# Reading the interface of a minibinder, mutant by mutant

The target is a phage tail assembly chaperone-like domain-containing protein from Gammaproteobacteria.

Target sequence: MIKAEYYGSKESEEYQVFLENYWGMVRQKRDELIAKTDWTQVPDVPLTESKKTEFANYRQSLRDIPQNYSHPDDIVWPDMPAEA

Starting minibinder sequence: STIVYTLEVDGDTLTLTIKVDNNTNTLTADRSGPPSELRRVRNFLAIFLYVQGEDKALEAAEEVYEKHDDDLEKGLIAALKELGKKYDIVVTIQ

Modelled complex:
């Protein structure tokens, strides 16, 4: 959890800018993690159907983060599936 | 991934640029403005380190800030230099 001193008052414009930046960086991390698994989505990928599903579920969990959490401090990042 | 931090001072404008892979995040502050200008830059760096899971780097930066409690610019510069020495982080100060 980031210290409150970085936020200022929750009623302030400074806090709103902080929160906007925070969510922006969360979305960037999400997109990077999704991109690291793009190789699992190509037609010829050498993965079992079970493993393909594991990666698809991981990617969906990442996409759902902004919908499932009201504050970035509460995010529990999913673990990337093992390749084997 | 290598994270590149660039801190540039040009007159009254201070700019922090953070580059990771294909993403670039930039924030500017008026050095002659109210303290909230430089606090935004400090907070921006802290949020980035936290989101990237760089907990040790964030803790190290916070310890540096405590030593420069009355000079946000000096604290920010010192924190970036400390991070460049101790972590897999490329820092450029111009």
């Amino acid at each position: 959890m980031i210290k409150a001193e970085y936020y200022g008052s929750k009623e302030s414009e400074e806090y709103q800018v902080f929160l906007e930046n925070y969510w922006g960086m969360v979305r960037q991390k999400r997109d990077e993690l999704i991109a690291k698994t793009d190789w699992t989505q190509v037609p010829d990928v050498p993965l079992t159907e079970s493993k393909k599903t594991e990666f698809a579920n991981y990617r969906q969990s990442l996409r759902d983060i902004p919908q499932n959490y009201s504050h970035p401090d509460d995010i529990v990042w999913p673990d990337m599936p093992a390749e084997a | 991934s290598t994270i590149v931090y660039t801190l540039e001072v040009d007159g009254d404008t201070l700019t922090l640029t953070i580059k990771v892979d294909n993403n670039t995040n930039t924030l500017t502050a008026d050095r002659s403005g109210p303290p909230s200008e430089l606090r935004r830059v400090r907070n921006f760096l802290a949020i980035f380190l936290y989101v990237q899971g760089e907990d040790k780097a964030l803790e190290a930066a916070e310890e540096v800030y405590e030593k420069h409690d009355d000079d946000l610019e000096k604290g920010l510069i010192a924190a970036l230099k400390e991070l460049g020495k101790k972590y897999d982080i490329v820092v450029t100060i111009q």

All structures and binding changes described here are computed predictions, not laboratory observations.

## The binder's tail and the surface around target Y6

What happens when the starting binder, the initial template, is changed from Q to N at position 94?

Predicted affinity stays about the same, and the template is kept. This residue ends the binder's fourth strand, and neither amide makes a lasting contact with the target. Binder N23 picks up a contact with target Q28 elsewhere, to no evident benefit.

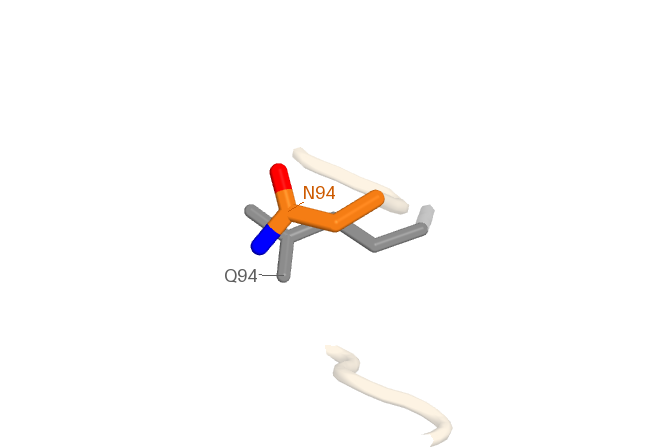
Q to N at position 94, with the old side chain in gray and the new in orange; target residues, blue in these close-ups, are too distant to appear here. Throughout, dashed lines are the polar contacts of just the one model drawn; a bond that most other predictions lack is treated as absent in the text.

How does the binder respond to R to I at position 42?

The mutation is predicted to weaken binding and is not kept. R42, in the binder's first helix, rests against target Y6. The mutant cannot be placed reliably on the target, so its contacts are unknown, but a short, branched isoleucine may be unable to lie along the ring as arginine does.

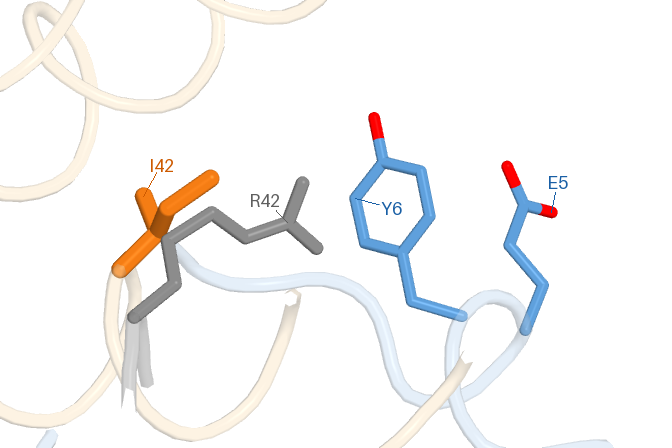
R to I at position 42, beside target E5 and Y6.

What follows from E to Q at position 62, in the second helix?

Predicted affinity increases, and this mutant becomes the template. Binder E62 lies against target K3, whereas Q62 meets both K3 and Y6. Binder N23 and N43 also gain contacts with target Q28 and F18, respectively. Although a lysine is nearby, the site apparently prefers a neutral side chain of the same length, perhaps because it is easier to bury beside a ring.

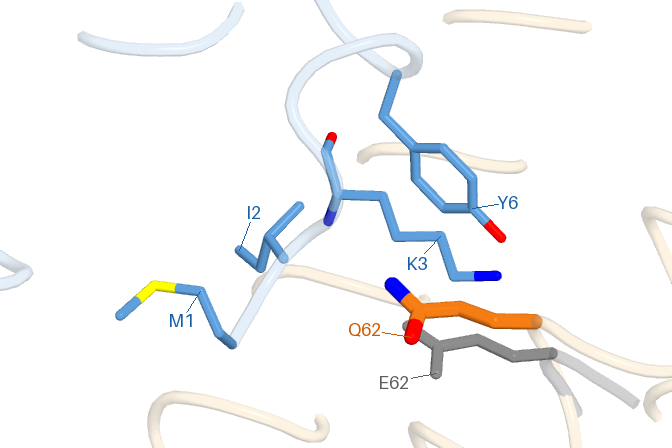
E to Q at position 62, with target M1, I2, K3 and Y6.

What about Q to W at position 62?

This is computed to be strongly unfavorable, so Q62 stays. Glutamine fits against target K3 and Y6, while the tryptophan mutant has no dependable bound structure. The large, rigid indole may crowd this space.

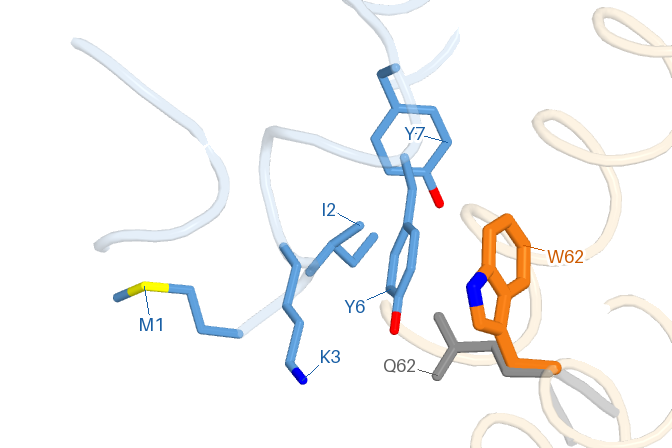
Q to W at position 62, among target M1, I2, K3, Y6 and Y7.

How does Y to F at position 65 fare?

It is predicted to improve binding, and F65 joins the template. Both rings, projecting from the binder's second helix, only graze target Y6. The mutation removes a hydroxyl group, but the contacts do not explain the gain.

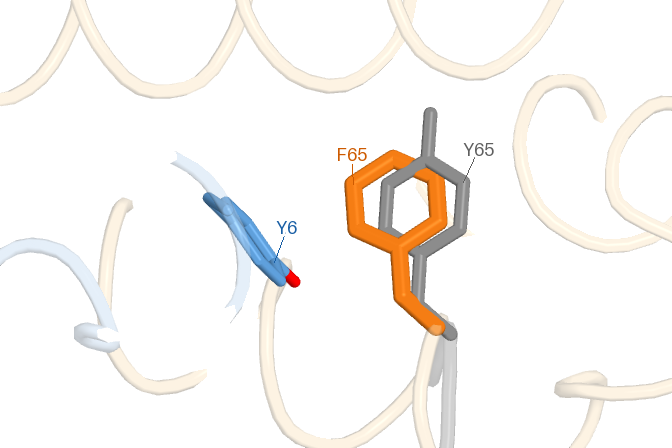
Y to F at position 65, near target Y6.

## The patch around target Y22 and M25

What is the effect of Y to W at position 50, in the first helix?

Predicted affinity decreases sharply, and the mutant is set aside. Binder Y50 sits against target M1, I2 and Y22, where the start of the target chain meets a helix. With tryptophan the binding arrangement becomes uncertain, possibly because a fused double ring is too broad for this junction.

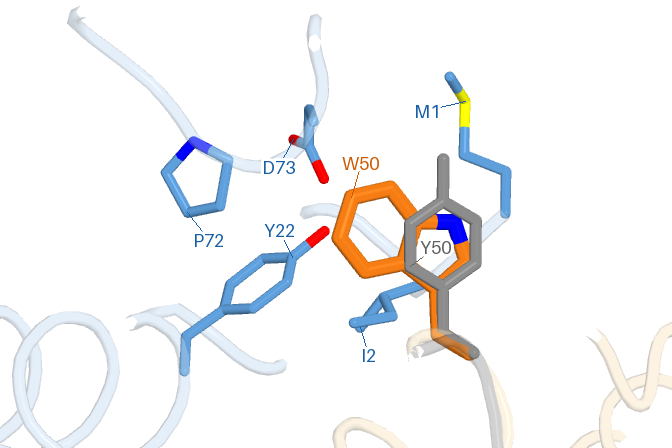
Y to W at position 50, overlaid on the template's pose, with target M1, I2, Y22, P72 and D73.

And Y to K at position 50?

Lysine is predicted to strengthen binding and is carried forward. It keeps the contacts with target I2 and Y22 while giving up M1, which suggests that a slender, flexible chain can do the packing without a ring. Elsewhere, binder D21 gains a salt bridge to target K36 and binder L58 loses contact with target I2, so the benefit may not be wholly local.

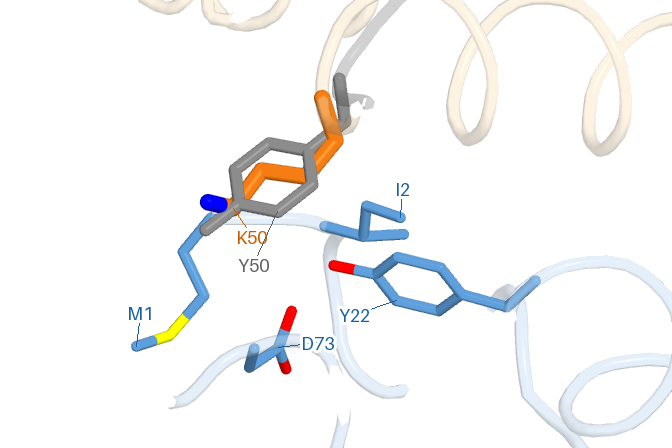
Y to K at position 50, with target M1, I2, Y22 and D73.

What does I to Q at position 18, in the second strand, do?

The mutation is computed to be favorable and enters the template. Binder I18 has no consistent target contact, and Q18 merely brushes target M25. More happens nearby: binder D21 settles against target E32, binder N23 hydrogen bonds to the backbone of target Q28, and binder F44 meets target N21. The effect may therefore be indirect, arising from how the binder is seated.

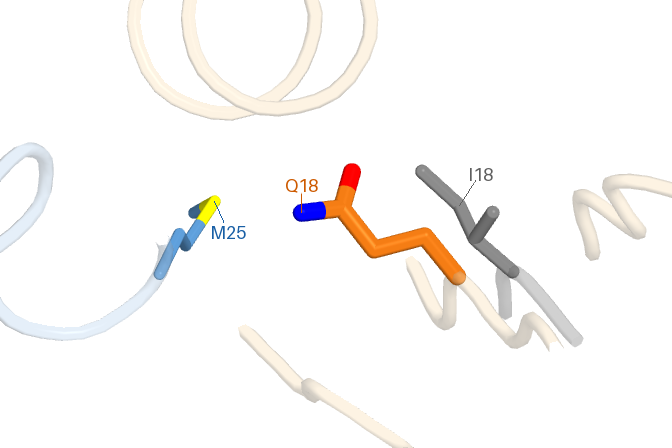
I to Q at position 18, near target M25.

What if I to K at position 47 is combined with Q to L at position 62?

Together they are predicted to impair binding severely, and neither is kept. In the template, binder I47 nestles among target F18, N21, Y22 and M25. Binder Q62 touches target K3 and Y6 and hydrogen bonds to the backbone of M1 and K3. No trustworthy complex emerges for the mutant. Burying a charge in a largely nonpolar patch is a plausible cause, but leucine also cannot make glutamine's side-chain hydrogen bonds, and the two effects cannot be separated.

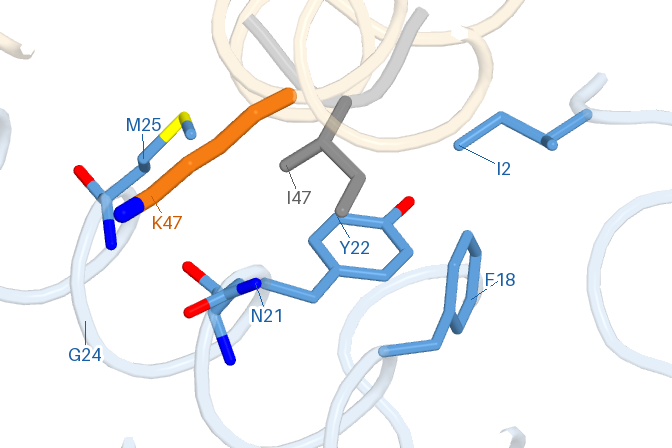
I to K at position 47, overlaid on the template's pose, with target I2, F18, N21, Y22, G24 and M25.

## The target's N-terminal segment

How does Q to N at position 62 compare with the template?

Predicted affinity decreases, so glutamine remains. Asparagine loses the hydrogen bonds to the backbone of target M1 and K3 and the contact with Y6, keeping only a faint touch on K3. Binder A46 also parts from target Y6. Since the amide is the same and the chain is a carbon shorter, reach seems to matter here.

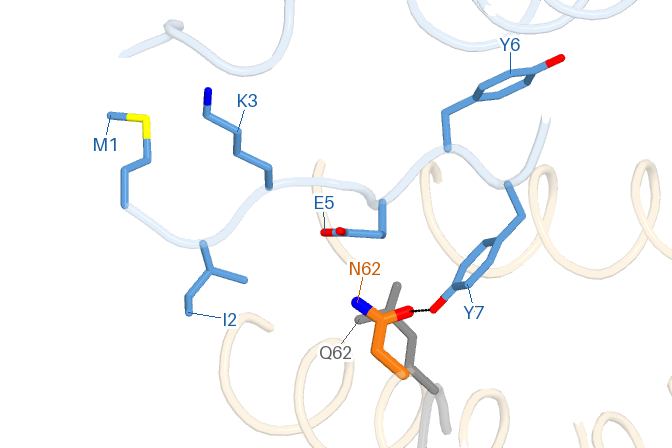
Q to N at position 62, with target M1, I2, K3, E5, Y6 and Y7.

What comes of pairing A to L at position 46 with Q to M at position 62?

The pair is predicted to improve binding, and both mutations pass into the template. Binder A46 touches only target Y6, whereas L46 reaches I2 as well. Binder M62 lies against the same two residues, giving up glutamine's backbone hydrogen bonds and its contact with K3. Meanwhile, binder K50 and L58 lose their contacts with target I2 and M1, respectively. Nonpolar cover from both helices plausibly outweighs these losses, though neither mutation can be credited alone.

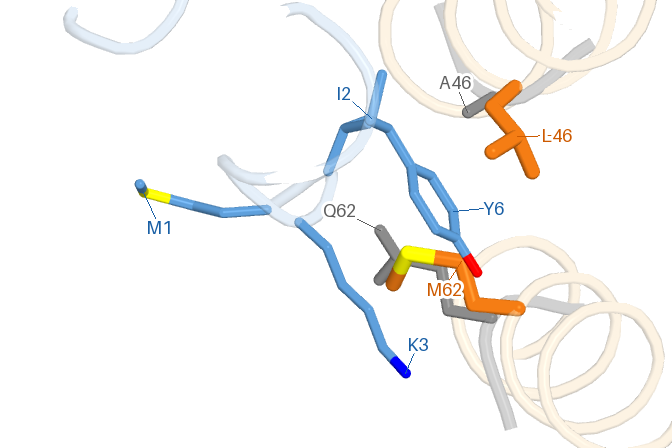
A to L at position 46 and Q to M at position 62, with target M1, I2, K3 and Y6.

What is the result of L to K at position 58, in the second helix?

It is computed to be unfavorable, and L58 is retained. Leucine lightly touches target M1 and I2, while lysine skims only M1. Binder M62 shifts from target I2 to K3, and binder I47 picks up I2. A positive charge may be unwelcome beside these nonpolar residues, although such light contacts make that explanation tentative.

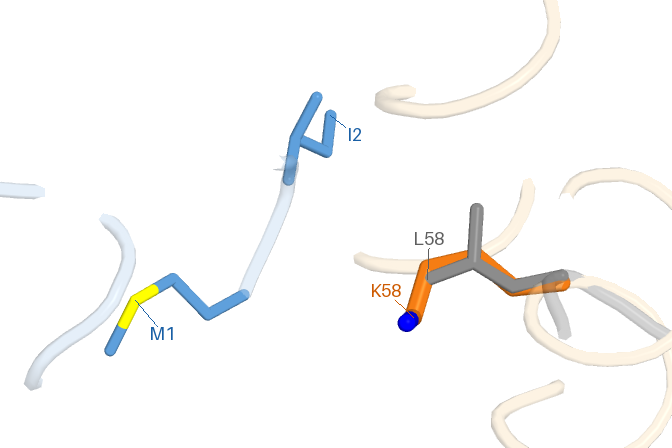
L to K at position 58, beside target M1 and I2.

## The target's helical face, from Y6 to M25

Where does Q to N at position 18 leave the binder?

Predicted affinity is essentially unchanged, and the template keeps Q18. Each amide makes only glancing contact with target M25. In contrast to binder position 62, this peripheral site appears indifferent to the length of the amide.

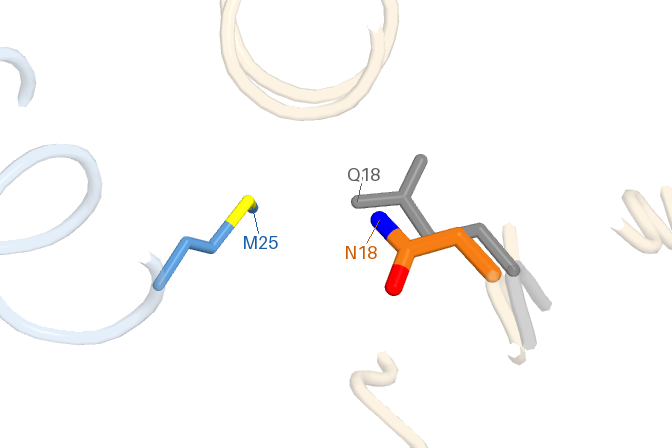
Q to N at position 18, near target M25.

What happens with R to V at position 42?

Valine is predicted to weaken binding greatly and is not adopted. In the current template, binder R42 both lies against target Y6 and hydrogen bonds to its backbone, while V42 holds no stable contact. Farther away, binder D21 loses its salt bridge to target K36 and its contact with the like-charged E32. Valine seems too short to hold Y6, and losing that hold may shift the binder more widely.

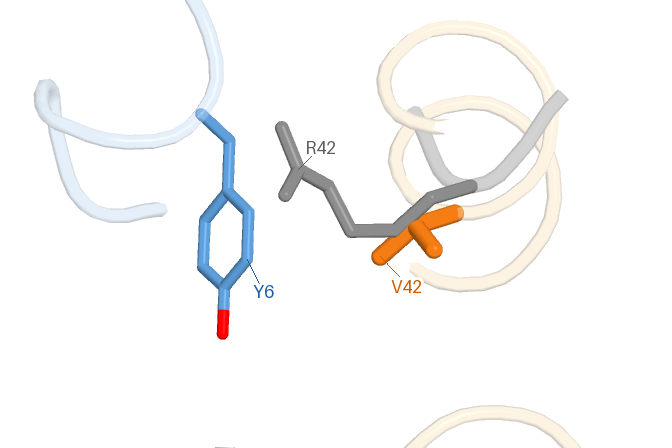
R to V at position 42, with target Y6.

How does F to Y at position 44, in the first helix, turn out?

The mutation is computed to be roughly neutral, so F44 stays. Either ring rests on target N21 and M25, suggesting that the added hydroxyl is tolerated but contributes little. A new contact between binder E66 and target K3 brings no clear advantage.

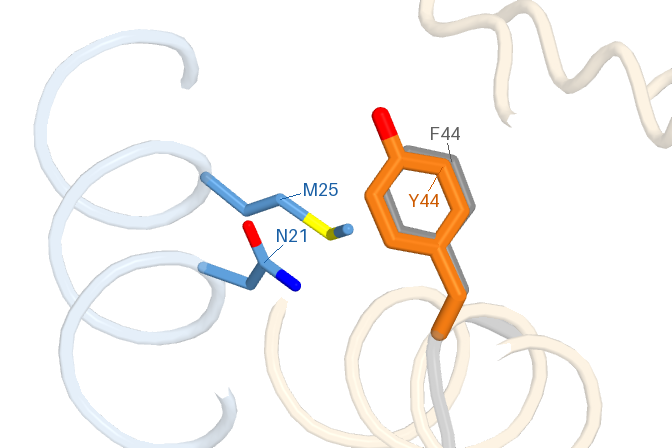
F to Y at position 44, with target N21 and M25.

What is the consequence of I to M at position 47?

Predicted affinity decreases steeply, and isoleucine is kept. Methionine meets the same target residues, F18, N21, Y22 and M25. Elsewhere, binder F44 loses target N21 and binder E66 gains target K3. These changes hardly explain so large a drop. One inference is that the patch needs isoleucine's compact, branched shape, which neither methionine nor the lysine tried earlier can supply.

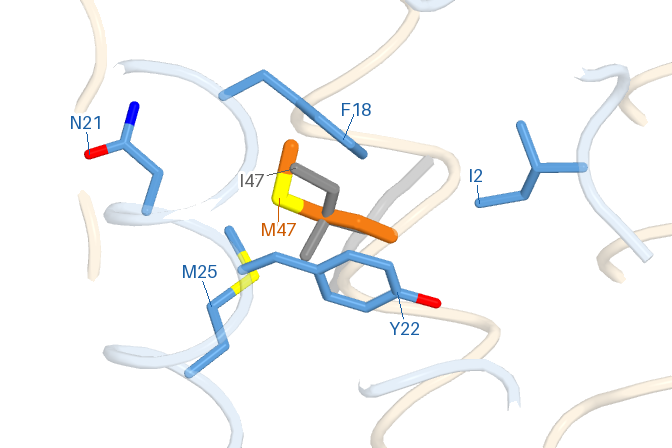
I to M at position 47, among target I2, F18, N21, Y22 and M25.

How does the binder take R to L at position 42?

This mutation is predicted to impair binding, so R42 remains. Leucine only grazes target Y6 and lacks arginine's hydrogen bond to its backbone. Binder N43 moves its hydrogen bond from the backbone of target Y6 to that of K3, and binder L46 loses Y6. Binder R39 trades its salt bridge with target E14 for contact with Y6, while binder R40 gains target Y7. With isoleucine, valine and leucine all falling short, the site probably depends on arginine's length and polar tip.

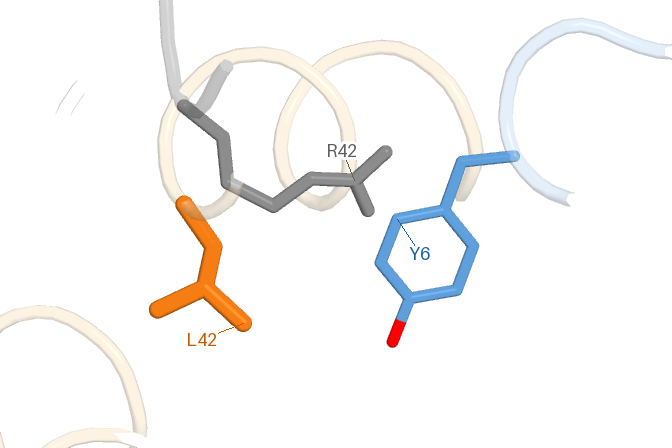
R to L at position 42, with target Y6.

## The interface as a whole

The best design overall carries I to Q at position 18, A to L at position 46, Y to K at position 50, E to M at position 62 and Y to F at position 65. Its predicted affinity is far higher than that of the starting binder, and its interface is modelled with confidence.

Its sequence: STIVYTLEVDGDTLTLTQKVDNNTNTLTADRSGPPSELRRVRNFLLIFLKVQGEDKALEAAMEVFEKHDDDLEKGLIAALKELGKKYDIVVTIQ

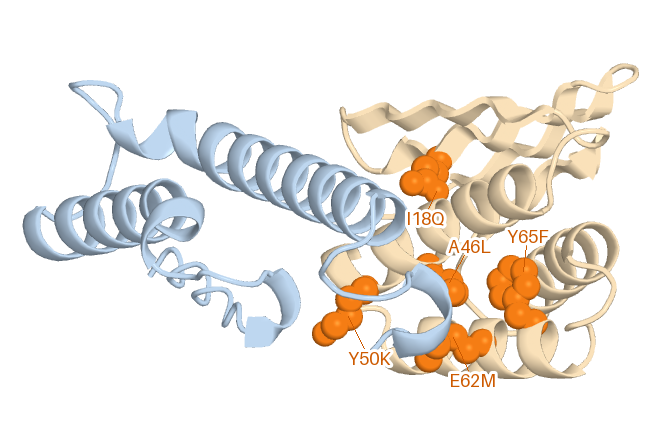
The whole final complex, with the target in pale blue, the binder in pale orange and the side chains that differ from the start as orange spheres.

The predictions favor a binder whose first helix carries the interface. At its center, a branched, nonpolar I47 fits among target F18, N21, Y22 and M25, flanked by binder F44, F48 and V51, with tyrosine also acceptable at position 44. Target Y6 is best held by both packing and hydrogen bonds to its backbone, which binder R42 and N43 supply. Binder L46 and M62, favored as a pair, add nonpolar cover over target I2 and Y6.

Around this core, the predictions favor a slender lysine at binder position 50 against target Y22, leucine at 58, phenylalanine at 65 and either amide at 18. The modelled rim is polar, with salt bridges from binder D21, R39 and E66 to target K36, E14 and K3, respectively, although no mutant tests these directly.

The changes to avoid, by these predictions, are shorter nonpolar side chains at binder position 42, methionine and probably lysine at 47, tryptophan at 50 or 62, lysine at 58, and an acidic or short side chain at 62.